Side-chain swaps in a minibinder against a RelE/ParE family toxin

The binder covers a largely basic surface of a type II toxin-antitoxin system RelE/ParE family toxin from Gemmataceae, spanning a helix, neighbouring strands and arginine-rich loops. All structures and binding outcomes described here come from computation, and none is measured.

Target sequence: MTHRFLPQARAEFDRAVDWYDAQQPPMGDDFINEVYATVQRMVGGPQAFPRANRPPAGREVCVAKVHRFEYLVYYEVTATELLILCVTHGKRGRHPWRQRLP

Starting binder, 93 residues: MTLEEIARSYFRTLMAEALDDADFELKEFKEEVKDKSKEAKAAYKEMKKRFDKTAKRFEKIKDTASGAELEKMFDEHSEYDKELDKAVDKYAQ

The two are predicted to dock like this:
Amino acid sequence: MTHRFLPQARAEFDRAVDWYDAQQPPMGDDFINEVYATVQRMVGGPQAFPRANRPPAGREVCVAKVHRFEYLVYYEVTATELLILCVTHGKRGRHPWRQRLP
Amino acid sequence: MTLEEIARSYFRTLMAEALDDADFELKEFKEEVKDKSKEAKAAYKEMKKRFDKTAKRFEKIKDTASGAELEKMFDEHSEYDKELDKAVDKYAQ
């Protein structure tokens, strides 16, 4: 199964990489590796991560915590792909996945 | 870019996005409570009032505040976000 980042999720991911690398290299590379390891776990099983709260009818969204880093990845598994909806800071009390669903 | 410039840009963007998301949720919350109890409507009004205060302050300082000031605003807003989510869960069914 292939994965795809929404443009907004890609921008969030890239910004986090730049932020962590600015703190102490190679933390940006470490963040990249942990996010991709997290994505591999998403494709490894249908119930790898908890479901997000209050999805729109007929939609299923899950949320994964990136190991070591204070970031969350919201995603939806469709018939053809794993769609990364947002890569957001864990300190946010709310995350913008609902407005991004196709 | 200096470390200060990076921090200012990073936290300004995080704060702007957090406010946009809270605004989206408040609009949904308003619709969900319009036909509900007085308590539910009051919960919406309180969360909206606090949002408006924070959004106004962010607009005032976003271009002049330090990275540390923006980080503090972002951290404080995270508690607002959690409270909003709880209010929505309690009053919007």

The binder's first helix lies against target Arg15, Trp19 and Ala22 and continues to the loop bearing Arg92 to Gln99. Its third helix meets target His89, Lys91, Arg94 and Arg54. Each trial alters the incumbent, the best binder so far, and is compared with it.

Trial 1, E17K+E25N, is predicted to bind far worse. In the first helix, Glu17 forms a salt bridge with target Arg15, and Glu25 with target Arg54 and Arg94. The variant has no reliable pose, probably because it reverses one negative charge and removes another opposite arginines.

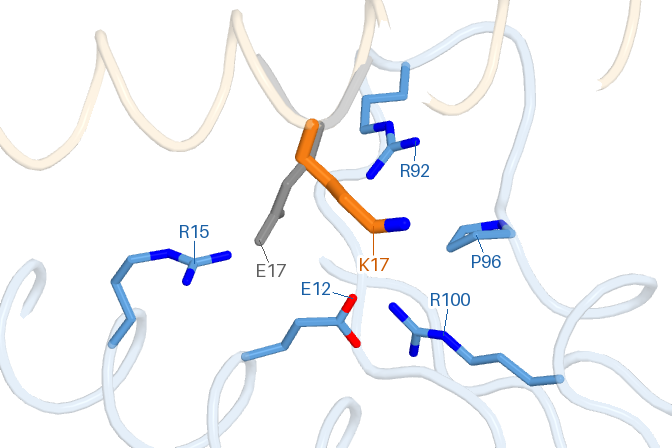
E17K laid onto the earlier pose near target Glu12, Arg15 and Arg92, with the old side chain gray, the new one orange and target residues blue. The close-ups each come from a single predicted structure, whose polar contacts are dashed; the text counts only contacts that most of the models share.

In trial 2, Y10A is expected to hurt greatly. Tyr10, in the first helix, rests against target Arg15 and Trp19 and hydrogen-bonds to target Tyr71. Alanine leaves the binder without a dependable placement, suggesting that a methyl group cannot fill this space.

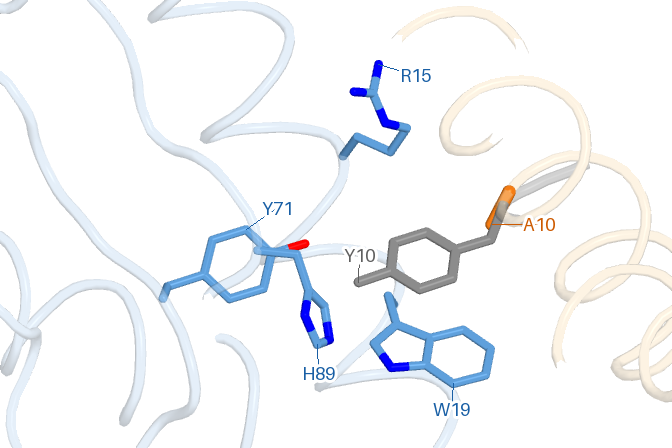
Y10A overlaid on the earlier pose, with target Arg15, Trp19, Tyr71 and His89.

Trial 3, Y10M+A18I, is far inferior by the score. Methionine offers a flexible chain in place of the flat ring against target Trp19, while isoleucine enlarges Ala18, which only grazes target Arg92. Either could explain why no clear pose emerges.

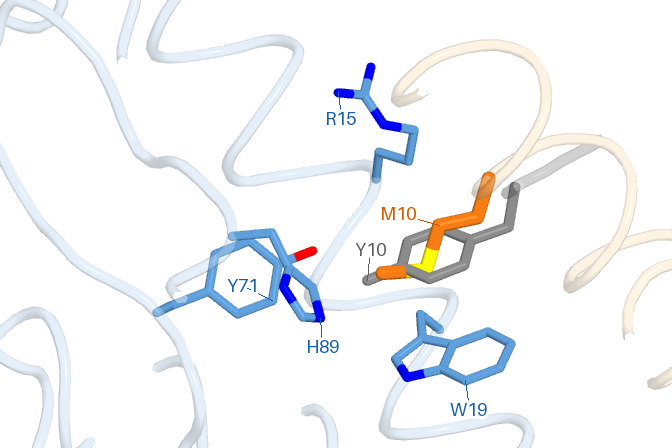
Y10M among target Arg15, Trp19, Tyr71 and His89.

For trial 4, L3E+S78K, the predicted effect is strongly negative. Leu3 lies against target Ala22, and Ser78, in the third helix, brushes target Lys91 and Gly93. The new placement is uncertain, perhaps from charging a nonpolar contact or setting lysine beside lysine.

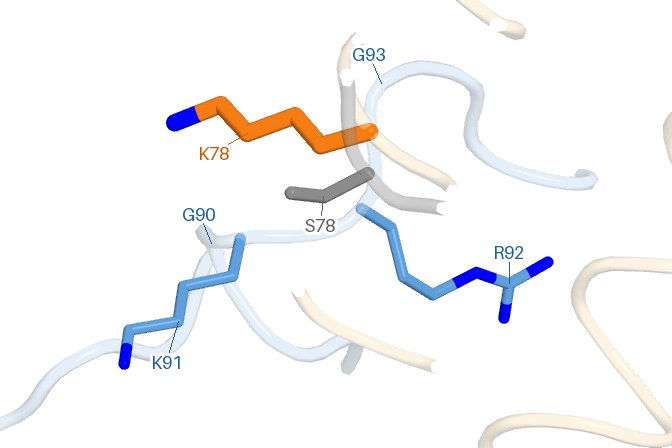
S78K beside target Gly90, Lys91, Arg92 and Gly93.

Trial 5, Y10F+D23E, is predicted to bind about equally and is not kept. Phenylalanine loses the hydrogen bond to target Tyr71 but still meets target Arg15 and Trp19, adding His89. Binder position 23 makes no lasting contact either way, and binder Asp21 stops packing against target Arg94. The ring at position 10 seems to matter more than its hydroxyl.

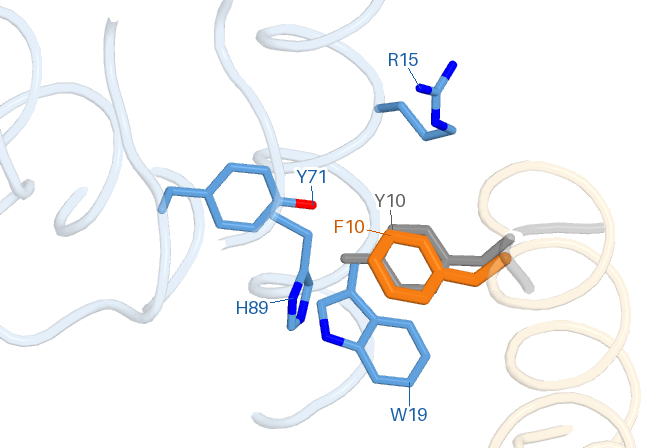
Y10F with target Arg15, Trp19, Tyr71 and His89.

With A7Y+S78I in trial 6, the design is less likely to bind, by the model. Ala7 sits against target Trp19, and Ser78 at the edge of target Lys91. Both replacements are bulkier and may crowd the interface, though no trustworthy pose is available to show it.

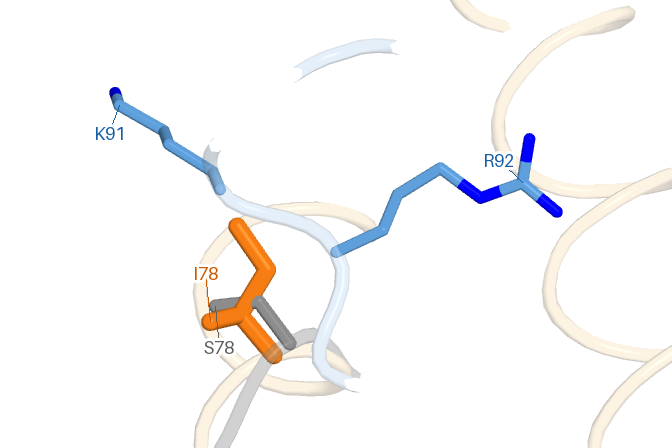
S78I next to target Lys91 and Arg92.

Trial 7, F11M+E17D, is predicted to bind worse. Methionine removes the Phe11 ring from target Trp19, and aspartate keeps the charge at position 17 but shortens its reach toward target Arg15. The pose is unresolved, and the two effects cannot be separated.

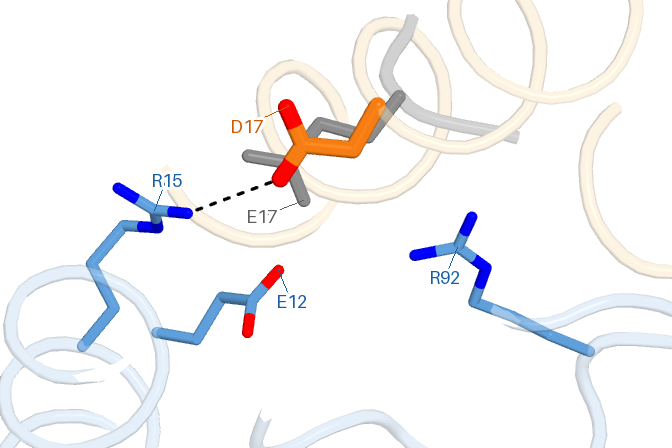
E17D near target Glu12, Arg15 and Arg92.

In trial 8, L3E+F74E is expected to hurt. Phe74, in the third helix, lies across target His89, Lys91 and Arg92, and Leu3 touches target Ala22. With both turned acidic, the binder finds no convincing position, so nearby positive charge apparently does not compensate for the lost nonpolar surface.

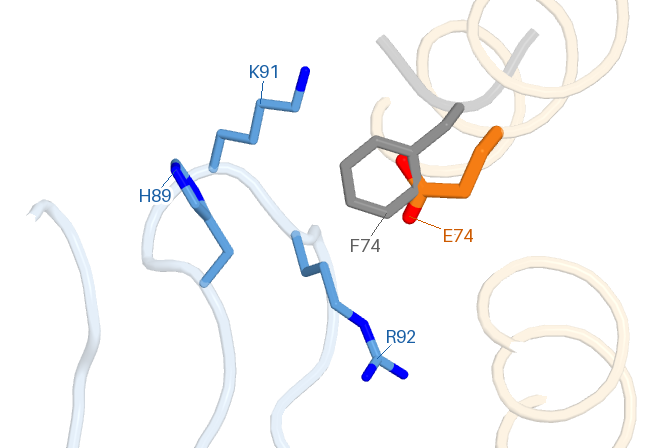
F74E facing target His89, Lys91 and Arg92.

Trial 9, E17Y, is far less likely to bind, by the model. Glu17 pairs with target Arg15 and makes a backbone hydrogen bond with target Arg92, although it also lies near the acidic target Glu12. Tyrosine yields no reliable pose, suggesting that the salt bridge outweighs that repulsion or that the ring does not fit.

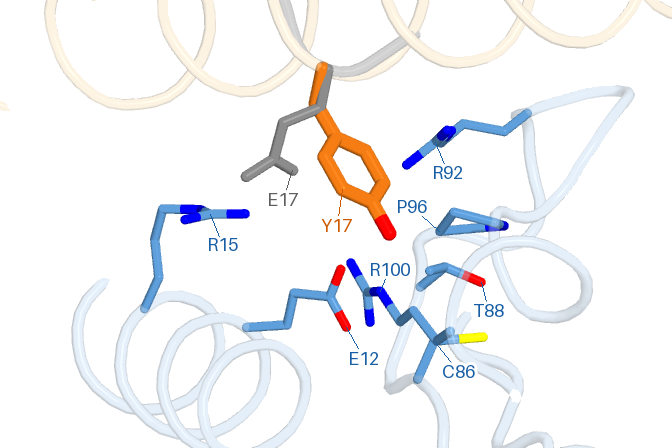
E17Y superimposed on the earlier pose, with target residues including Glu12, Arg15 and Arg92.

The predicted effect of E17Q+F24I in trial 10 is strongly negative. Glutamine keeps the shape of Glu17 without the charge that pairs with target Arg15, and isoleucine replaces the Phe24 ring against target Gln99. The pose is uncertain. This fits a need for glutamate at position 17, though the second swap may contribute.

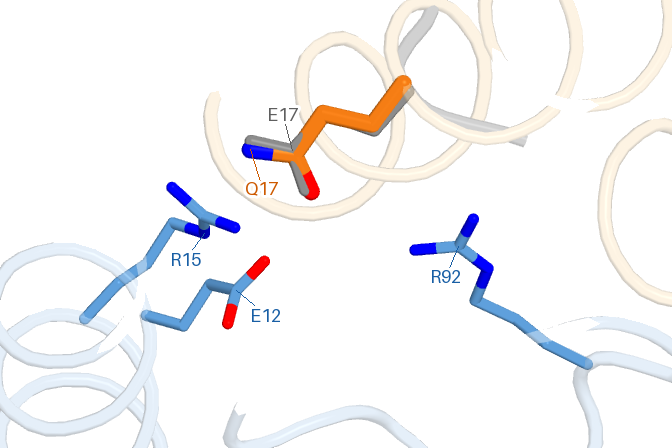
E17Q laid onto the earlier pose beside target Glu12, Arg15 and Arg92.

Trial 11, Y10K+A18L, is predicted to bind much worse. Lysine gives up the ring against target Trp19 and brings positive charge toward target Arg15, while leucine adds bulk near target Arg92. Both are plausible reasons why the binder cannot be placed with confidence.

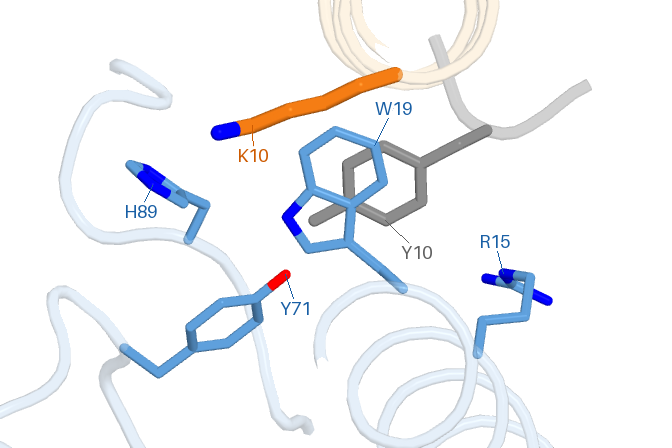
Y10K with target Arg15, Trp19, Tyr71 and His89.

In trial 12, D21Y+D89L is far inferior by the score. Asp21, in the first helix, pairs with target Arg94, touches Pro96 and hydrogen-bonds to Gln99, while binder Asp89, late in the third, pairs with target Arg54. No dependable pose remains, probably because neither replacement can form a salt bridge.

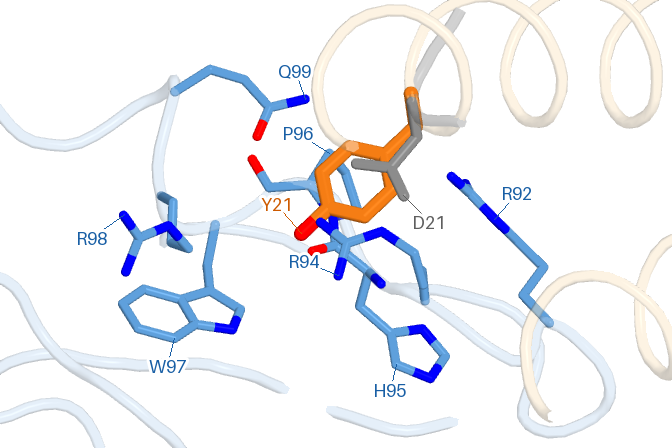
D21Y overlaid on the earlier pose, along the target loop including Arg92, Arg94, Pro96 and Gln99.

Trial 13, Y10H, is predicted to bind better and becomes the incumbent. Histidine stays against target Trp19 but gives up tyrosine's contacts with target Arg15 and Tyr71. Further along, binder Asp21 switches its salt bridge from target Arg94 to Arg92. Binder Glu17 now packs against target Arg92 and binder Phe24 against target Arg98, while binder Glu25 stops packing against target Arg94. The smaller ring may let the helix settle differently along this loop.

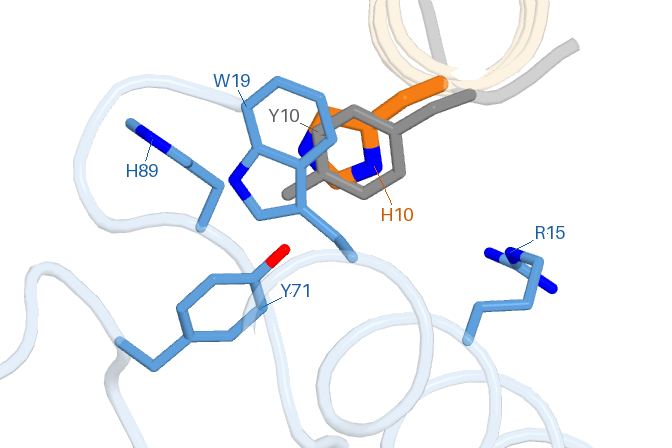
Y10H amid target Arg15, Trp19, Tyr71 and His89.

Trial 14, L14I+D21G, is expected to hurt severely. Leu14 rests on target His89, and isoleucine moves its branch closer to the backbone. Glycine removes the side chain that meets target Arg92, Pro96 and Gln99, and may also loosen the first helix. The pose is unreliable, and neither swap can be singled out.

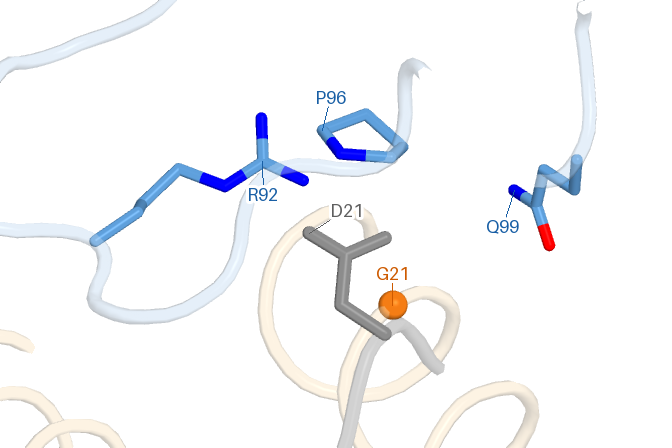
D21G opposite target Arg92, Pro96 and Gln99.

Trial 15, Y44W+F74L, is far superior by the score and becomes the incumbent, retaining His10. Position 44, in the binder's second helix, has no persistent target contact before or after. Leu74 keeps target Lys91 but loses the phenylalanine's contacts with target His89 and Arg92, and binder Thr13 leaves target Arg15. These contacts do not explain the gain. Better packing within the binder is possible, but neither swap is tested alone.

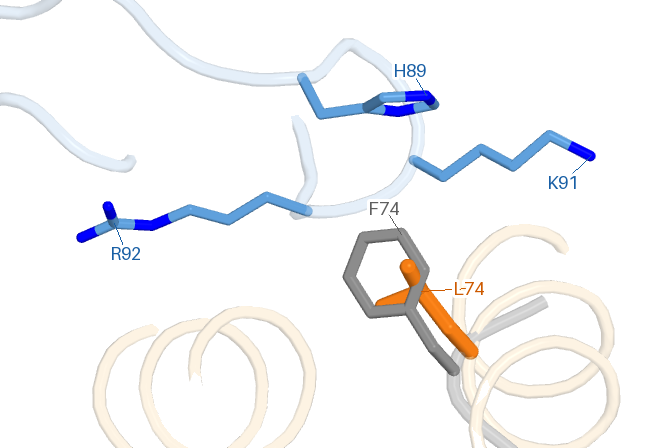
F74L beside target His89, Lys91 and Arg92.

For D85E in trial 16, the predicted effect is negative. In the incumbent's third helix, Asp85 pairs with target Arg54 and both touches and hydrogen-bonds to target His95. Glutamate still touches His95 but bonds instead with target Asn53 and Arg94, and binder Asp89 also loses its salt bridge to target Arg54. The longer side chain appears to disrupt the acidic pairing around that arginine.

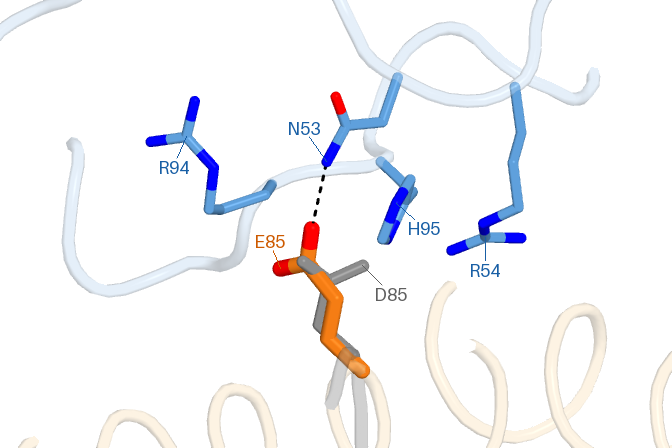
D85E with target Asn53, Arg54, Arg94 and His95.

The best design is that of trial 15, carrying Y10H+Y44W+F74L. It is predicted to bind far better than the start, and its interface is modelled with confidence.

Final binder: MTLEEIARSHFRTLMAEALDDADFELKEFKEEVKDKSKEAKAAWKEMKKRFDKTAKRFEKIKDTASGAELEKMLDEHSEYDKELDKAVDKYAQ

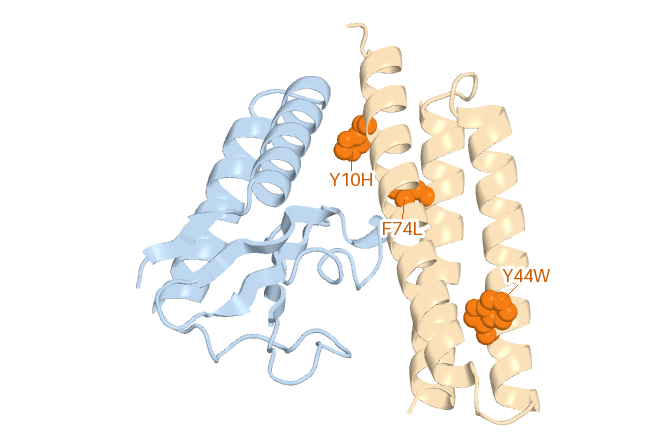
The final complex, with the target pale blue, the binder pale orange and side chains that differ from the start as orange spheres.

The predictions favor a binder that surrounds target Trp19 with nonpolar and aromatic side chains, here Ile6, Ala7, His10 and Phe11, with binder Leu14 against target His89. Position 10 appears to need a ring, and histidine fares best of those tried. At binder position 74, leucine suits target Lys91, at least alongside binder Trp44.

The basic surface favors acids of suitable length. Binder Glu17 serves target Arg15 and Arg92, and binder Asp21 also meets Arg92. Binder Glu25 and Glu28 reach target Arg98, binder Asp75 pairs with target Lys91, and binder Glu25, Asp85 and Asp89 gather around target Arg54. Of these acids, only Glu17 and Asp85 are tested alone.

The predictions argue against removing the ring at position 10, replacing Glu17 or lengthening Asp85. On the weaker evidence of paired swaps, they also disfavor losing the other acids tested at the interface, adding lysine near the target's basic residues, charging binder positions 3 and 74, or enlarging binder Ala7, Ala18 and Ser78.